Q: The target is a DUF2958 domain-containing protein from Xanthomonadaceae.

Target sequence: MPDIPNEANPLKPGEIYEDPFFHPCLCLGLDDAGFAWGVSLFDGSYPRQTDLYMSGIRRLTLEEAWEWRMRGPDAIAAIWLAEHPELQLP

Starting antibody Fv: VH: QVQLVQSGAEVKKPGASVKVSCKASGYSLSDSYISWVRQAPGQGLEWMGVIASRFKPKYAQKLQGRVTMTTDTSTSTAYMELRSLRSDDTAVYYCARYDLSKLDVWGQGTTVTVSS VL: DIQMTQSPSSLSASVGDRVTITCRASEDIIKRVSWYQQKPGKAPKLLIYAAKNLHTGVPSRFSGSGSGTDFTLTISSLQPEDFATYYCQQSKGTVTFGQGTKLEIK

Predicted structure:
């Protein structure tokens, strides 16, 4: 079951999340304009900004974060696309 | 140079479908969003939805069920398909890069005319 | 959906005038407003994002202000190339454009 941050349980600095491009990210902070700021645990890219109002994120467990790091965002995205065949039109 | 180049004009009959393409160059689609916006003749801009290459699209509520947005990162191309066309779907259709709350790069527009 | 109401719908002005266009959101959108310029037959062009930030290459005579529900685009000294239609846009969850403000030469 996906762990989706919400008003009662918002994303916090130090938590690990999947960004909209399937990077496992360490949350470094949030701002008051609706962005999360993070660093990719896959490739170290920083800053990674996520627009929380336009796109969702989900928290990752440590086990998921390790798996996402080891597989990489391209492989995770391929699994996701296979589960959403309606998005594979020519 | 960062640019979005769209497919050519289309003329369709009511009830048909249209699929507009939007080819990105000078940047990677794999880490970005593409938004679609249309404009009926003499009218304002209307947002249709947004897609990222690796994320389920978000559609405008009034178009939910009639629109499909997809991407093909191997060709750097985004697609918007609008089904069950009506005469009030006649418009110029734009793709635009959505980046951190703004639409900073726009395609040239694709005219779609729906007439009997 | 969040509605954006622009005012005025149109206005006439002379080169050198100071022009102000306003936009009101139907609910608090913090500072998630962008402004666009569109000339006939052309795609819109981004001017301002996050209420007040000038997009790269946009002349400094353009400025934006506001937060919450009320936002303003100002052109400090109107130039001939500024005659166009202007749109505000919110991006809190979905995207909604204002109906547009047509700026014409007097």
């Amino acid at each position: 079951m996906p762990d989706i941050p919400n008003e009662a349980n918002p994303l916090k600095p130090g938590e690990i999340y999947e960004d909209p491009f399937f990077h496992p990210c360490l949350c470094l902070g949030l701002d008051d304009a609706g962005f999360a700021w993070g660093v990719s645990l896959f490739d170290g890219s920083y800053p990674r900004q996520t627009d929380l109002y336009m796109s969702g994120i989900r928290r990752l467990t440590l086990e998921e974060a390790w798996e996402w790091r080891m597989r990489g965002p391209d492989a995770i995205a391929a699994i996701w696309l296979a589960e959403h065949p309606e998005l594979q039109l020519p | 140079q960062v640019q979005l180049v769209q497919s050519g004009a289309e003329v369709k009959k009511p009830g048909a479908s249209v699929k507009v393409s939007c080819k990105a160059s000078g940047y990677s689609l794999s880490d970005s969003y593409i938004s679609w916006v249309r404009q009926a003749p003499g009218q304002g801009l209307e947002w249709m939805g947004v897609i990222a290459s690796r994320f389920k699209p978000k559609y405008a509520q009034k178009l939910q069920g009639r629109v499909t947005m997809t991407t093909d990162t191997s060709t750097s191309t985004a697609y918007m398909e609008l089904r069950s066309l009506r005469s009030d779907d006649t418009a110029v259709y734009y793709c635009a890069r959505y980046d951190l709350s703004k639409l900073d790069v726009w395609g040239q527009g694709t005219t779609v005319t729906v007439s009997s | 959906d969040i509605q954006m109401t622009q005012s005025p719908s149109s206005l006439s002005a002379s080169v050198g005038d100071r022009v102000t266009i306003t936009c009101r959101a139907s609910e608090d959108i913090i500072k998630r407003v962008s402004w666009y310029q569109q000339k006939p037959g052309k795609a819109p062009k981004l001017l301002i994002y996050a209420a007040k930030n000038l997009h790269t290459g946009v002349p400094s005579r353009f400025s934006g202000s506001g937060s919450g529900t009320d936002f303003t685009l100002t052109i400090s000294s109107l130039q001939p190339e500024d005659f166009a239609t202007y749109y505000c846009q919110q991006s809190k969850g979905t995207v909604t454009f204002g109906q547009g403000t047509k700026l014409e030469i007097k």

Every structure here is computed, and every verdict on binding comes from a predicted score for the interface, not from a measurement.

Numbering each chain sequentially, what happens with heavy-chain Ser53 to Arg, light-chain Arg32 to Ser and light-chain Thr94 to Val together?

A: The modelled interaction gets far weaker, so the starting sequence remains the parent. In it, light-chain Arg32 forms a salt bridge with target Asp51, hydrogen-bonds to the Ala33 backbone and rests against Tyr53. Heavy-chain Ser53 has no consistent contact, and light-chain Thr94 only grazes target Met54. The variant cannot be placed reliably, so its contacts are unknown. Losing the long, charged Arg32 is a plausible cause, but the substitutions cannot be separated.

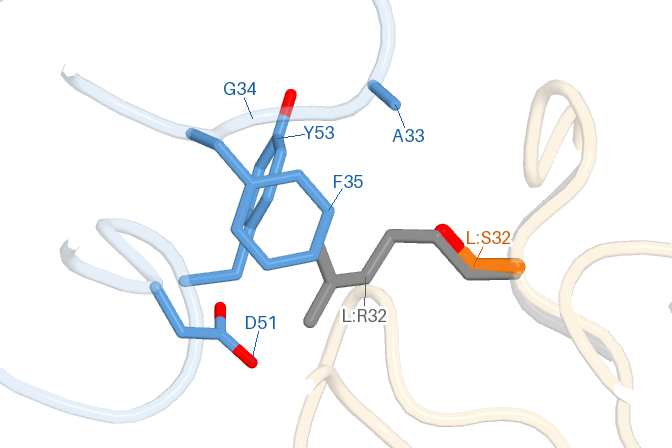
Light-chain Arg32 to Ser, overlaid on the parent's pose near target Ala33, Asp51 and Tyr53, with the old side chain gray, the new one orange and the target's residues blue. Dashes in these pictures mark polar contacts in a single prediction; the text counts only contacts that most of the models share.

Q: What about heavy-chain Arg54 to His, in CDR-H2?

A: It is predicted to be harmless, but brings no gain and is not kept. Arginine lies against target Phe22 and pairs with Asp74. Histidine keeps Phe22 and trades the salt bridge for contact with Ala77, which suggests that the charge pair is dispensable.

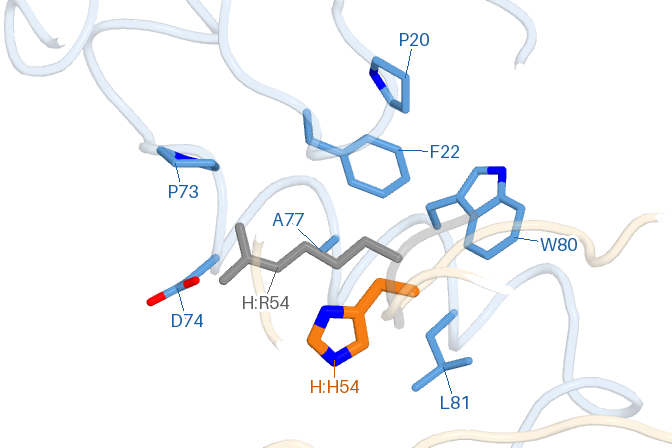
Heavy-chain Arg54 to His, with target Phe22, Asp74 and Ala77 among the surrounding residues.

Q: And heavy-chain Ser53 to Thr?

A: The modelled interface is about as good as before, and the parent sequence stays. Neither residue makes a lasting contact with the target, so the added methyl group seems to have nothing to meet.

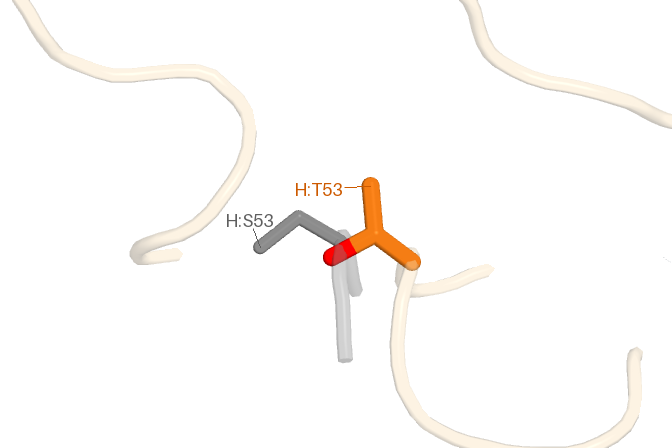
Heavy-chain Ser53 to Thr, with no target residue close enough to draw.

Q: How does heavy-chain Ser32 to Arg fare, in CDR-H1?

A: It is level with the parent by the score and is left behind. Arginine, like serine, only brushes target Phe21, and its charge finds no partner. Elsewhere, heavy-chain Pro57 loses contact with target Leu87 at no evident cost.

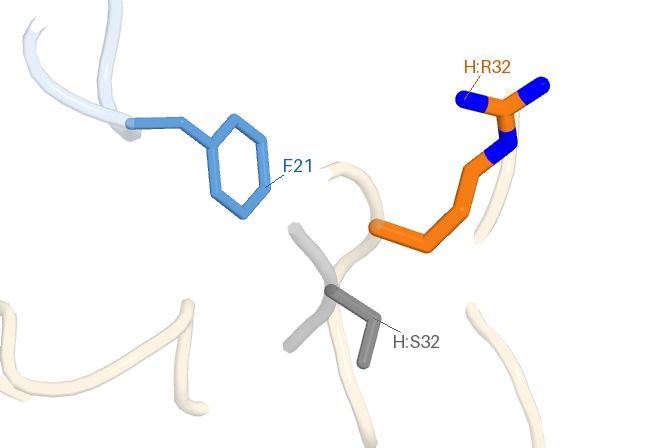
Heavy-chain Ser32 to Arg beside target Phe21.

Q: What does heavy-chain Ser30 to Thr do in the same loop?

A: Predicted binding hardly moves, so serine stays. Both residues sit at the fringe of target Phe21. Light-chain Lys31 gains a contact with target Ala33, without a noticeable benefit.

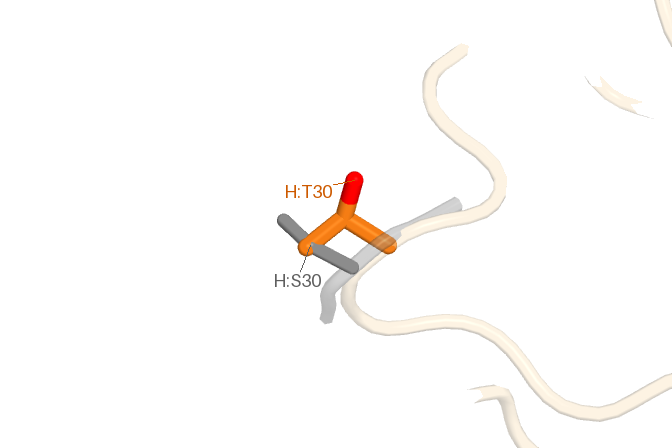
Heavy-chain Ser30 to Thr, with no target residue within drawing range.

Q: Suppose heavy-chain Ser53 goes to Ala?

A: This is predicted to be harmless too, and the parent is unchanged. Alanine makes only glancing contact with target Phe21. Together with the threonine result, this suggests that the position accepts small residues, with or without a hydroxyl.

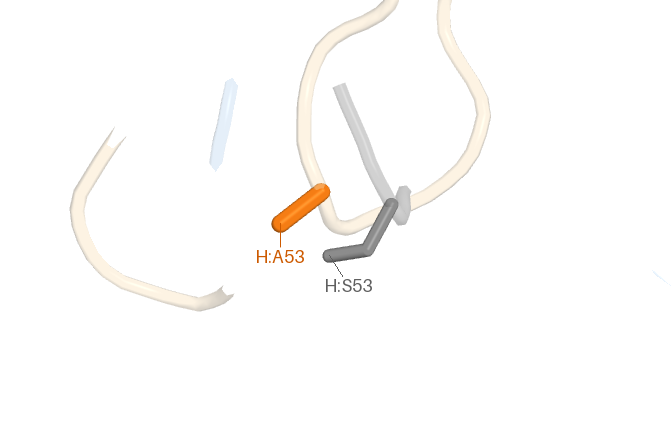
Heavy-chain Ser53 to Ala, with no target residue near enough to show.

Q: What comes of heavy-chain Pro57 to Ile, in CDR-H2?

A: The design is expected to bind about as well as the parent, which it does not replace. Proline sits against target Leu87, whereas isoleucine has no regular partner. Neighbouring heavy-chain Lys56 shifts from target Trp80 to Pro20, so the loop appears to tolerate some rearrangement.

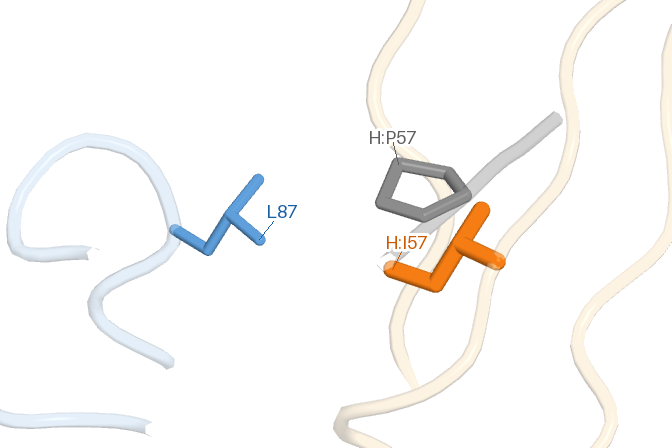
Heavy-chain Pro57 to Ile next to target Leu87.

Q: And heavy-chain Ser30 to Ala?

A: The score is much the same, and serine is retained. Alanine skims target Phe21 just as serine does, so the hydroxyl probably contributes little.

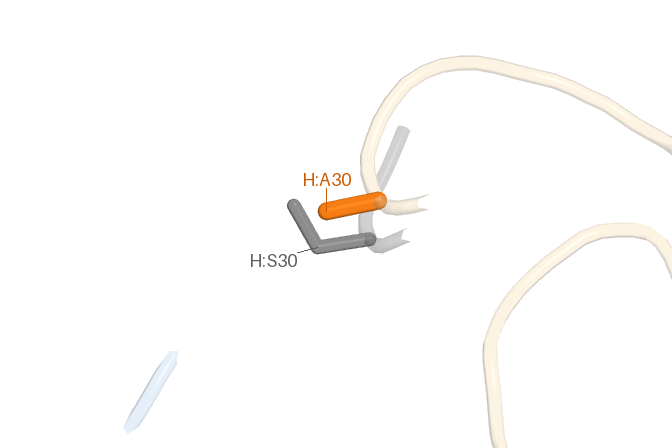
Heavy-chain Ser30 to Ala, with no target residue close enough to appear.

Q: What is the effect of heavy-chain Leu100 to Ser, in CDR-H3?

A: The modelled interface improves, and this design becomes the parent sequence. Leucine lies against target Phe35 and Gln49, both in strands. Serine still touches Phe35 and adds a hydrogen bond to Gln49. A small hydroxyl-bearing side chain probably suits the glutamine's polar amide better than a bulky hydrocarbon does.

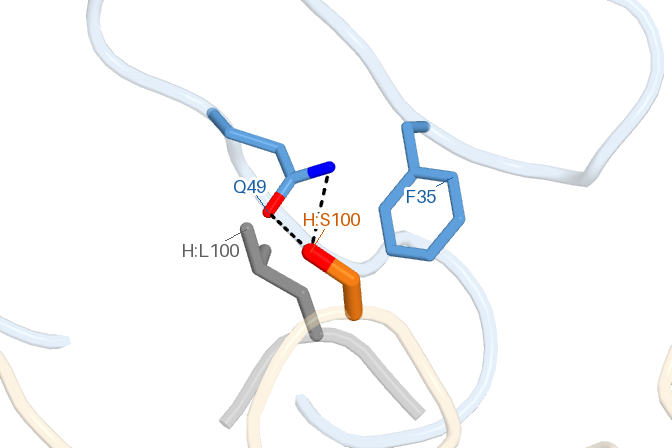
Heavy-chain Leu100 to Ser with target Phe35 and Gln49.

Q: How about combining heavy-chain Asp31 to Arg, heavy-chain Lys58 to Gln and light-chain Gly93 to Leu?

A: That design is expected to be a much weaker binder, and none of its substitutions carries forward. Heavy-chain Asp31, in CDR-H1, touches target Phe21 and forms a salt bridge with Arg48; arginine instead puts positive charge beside positive charge. Heavy-chain Gln58 keeps the lysine's hydrogen bond to the target Met54 backbone but no longer nestles against that residue. Light-chain Leu93 loses glycine's faint contact with target Tyr53 and Met54.

Other contacts shift as well, and heavy-chain Lys56 loses its salt bridge to target Glu18. Repulsion at Arg48 is a likely contributor, though it is not tested alone.

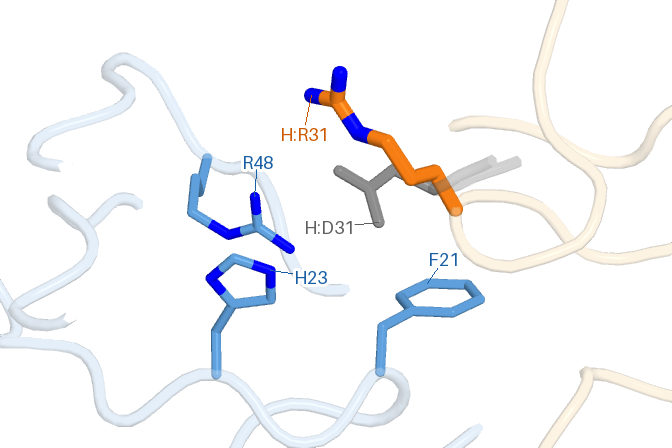
Heavy-chain Asp31 to Arg near target Phe21, His23 and Arg48.

Q: And heavy-chain Asp31 to Glu, heavy-chain Ile34 to Met and light-chain Lys92 to Arg together?

A: The modelled interaction gets stronger, and all three join Ser100 in the parent sequence. Heavy-chain Glu31 keeps the contact with target Phe21 and the salt bridge with Arg48, and its longer side chain also hydrogen-bonds to His23. Light-chain Arg92, in CDR-L3, lies against target Tyr53 as lysine does, adding a hydrogen bond to it and a salt bridge with Glu7. Heavy-chain position 34 has no consistent target contact with either residue.

Meanwhile, heavy-chain Val50 and Lys58 lose their hold on target Met54. The new polar bonds may outweigh that, but no single substitution can be credited.

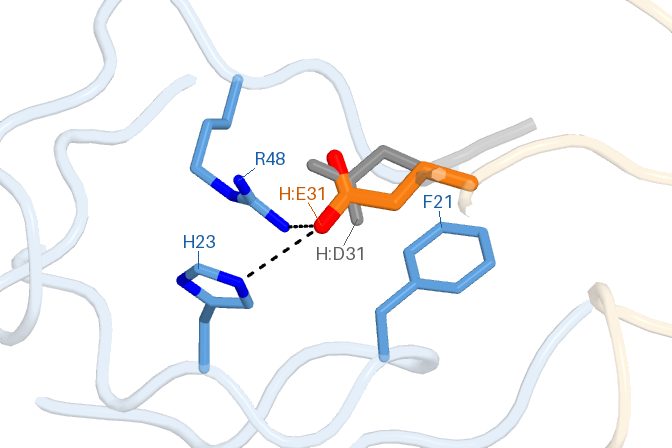
Heavy-chain Asp31 to Glu near target Phe21, His23 and Arg48.

Q: What happens with light-chain Ile30 to Arg, in CDR-L1?

A: It is predicted to be helpful, and the parent sequence takes it up. Isoleucine rests on target Tyr53, while arginine only lightly touches Tyr53 and Asp32, so the contacts do not explain the gain. General attraction to this acidic target is possible, but no salt bridge appears.

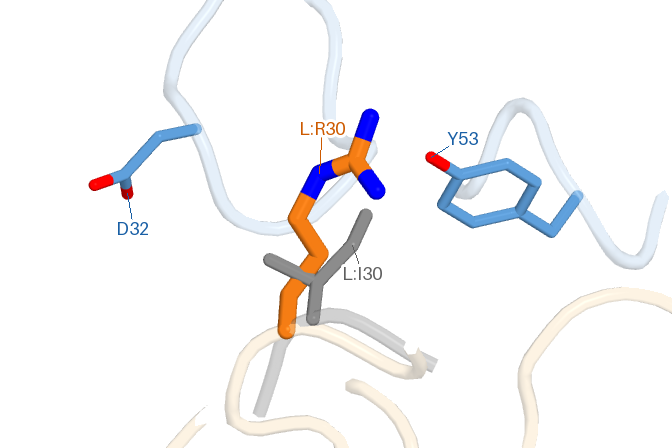
Light-chain Ile30 to Arg beside target Asp32 and Tyr53.

Q: What about heavy-chain Tyr98 to Phe, in CDR-H3?

A: The modelled interface deteriorates, so tyrosine stays. Both rings lie against target Met54, but only tyrosine can hydrogen-bond to Asp51. Since the hydroxyl is the sole difference between them, that bond very likely matters.

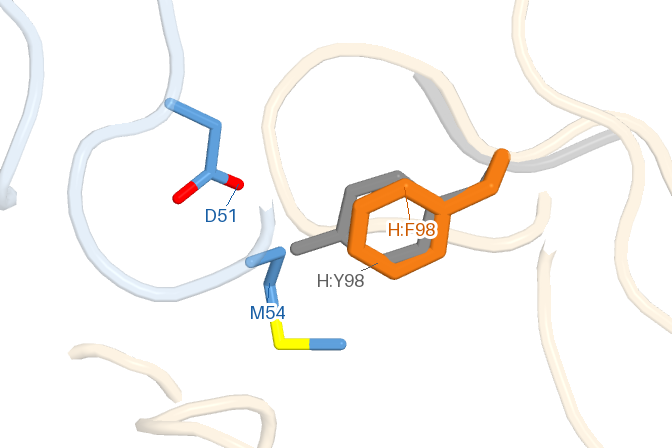
Heavy-chain Tyr98 to Phe with target Asp51 and Met54.

Q: And heavy-chain Ser30 to Gly?

A: It ties roughly with the parent by the score and is not adopted. Glycine has the same marginal contact with target Phe21 as serine, threonine and alanine, so this side chain seems to matter little.

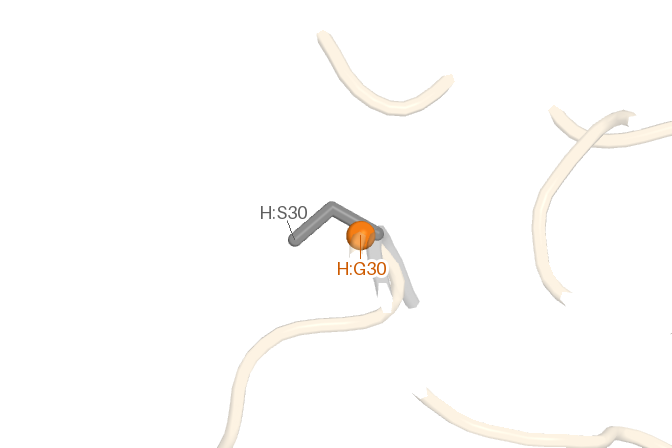
Heavy-chain Ser30 to Gly, with no target residue in drawing range.

Q: How does light-chain Gly93 to Val fare, in CDR-L3?

A: It is predicted to be harmless, and the parent stands. Valine gives up glycine's slight contact with target Tyr53 and Met54. Light-chain Val95 gains contact with Met54 as heavy-chain Trp47 loses it, which may be an even exchange.

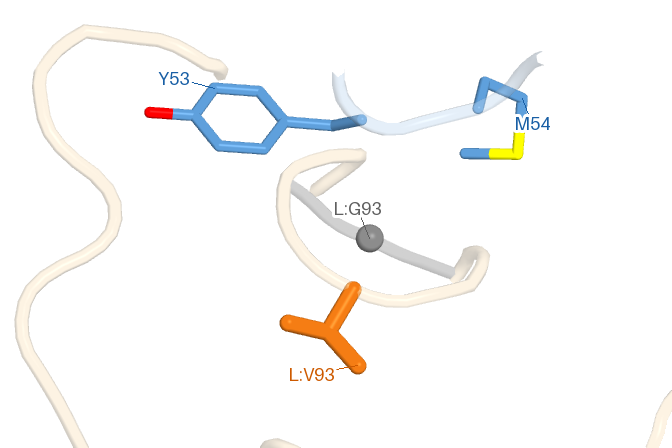
Light-chain Gly93 to Val near target Tyr53 and Met54.

Q: Which design comes out best overall?

A: The one with heavy-chain Glu31, Met34 and Ser100 and light-chain Arg30 and Arg92. It is expected to be a far stronger binder than the start, and its interface is modelled with confidence.

Final sequence: VH: QVQLVQSGAEVKKPGASVKVSCKASGYSLSESYMSWVRQAPGQGLEWMGVIASRFKPKYAQKLQGRVTMTTDTSTSTAYMELRSLRSDDTAVYYCARYDSSKLDVWGQGTTVTVSS VL: DIQMTQSPSSLSASVGDRVTITCRASEDIRKRVSWYQQKPGKAPKLLIYAAKNLHTGVPSRFSGSGSGTDFTLTISSLQPEDFATYYCQQSRGTVTFGQGTKLEIK

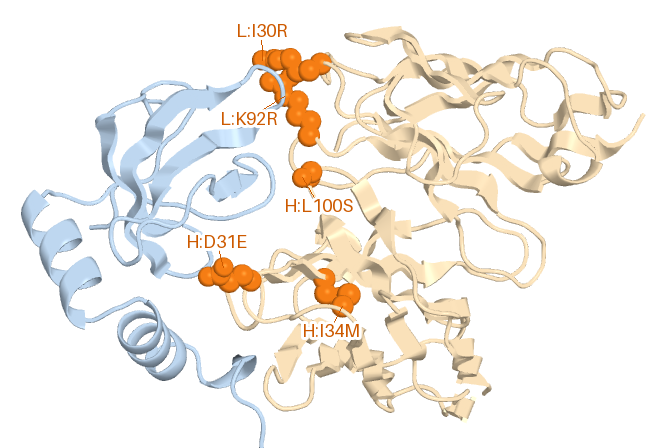
The whole final complex, with the target pale blue, the binder pale orange and the side chains that differ from the start as orange spheres.

Q: What does this target want from a binder?

A: The predictions favor well-matched polar groups around a few hydrophobic contacts. Substitutions made alone support a tyrosine at heavy-chain 98, bonding to target Asp51 and covering Met54, and a small polar residue at heavy-chain 100 facing Gln49. They also favor arginine over isoleucine at light-chain 30, for unclear reasons.

Evidence from combined substitutions points to an acid at heavy-chain 31 for target Arg48 and His23, and to arginines at light-chain 32 for Asp51 and light-chain 92 for Tyr53. The bridge from Arg92 to target Glu7 is absent from the final model.

That model also sets heavy-chain Tyr33 against target Phe21 and Ser55, heavy-chain Phe55 against Phe22, Ala77, Trp80 and Leu81, and heavy-chain Lys56 beside Glu18, although these positions are never varied. Heavy-chain 30, 32, 54 and 57 tolerate the substitutions tried, as does 53 with small residues.

The predictions argue against removing the heavy-chain Tyr98 hydroxyl and, less certainly, against shortening light-chain Arg32 or placing positive charge next to target Arg48.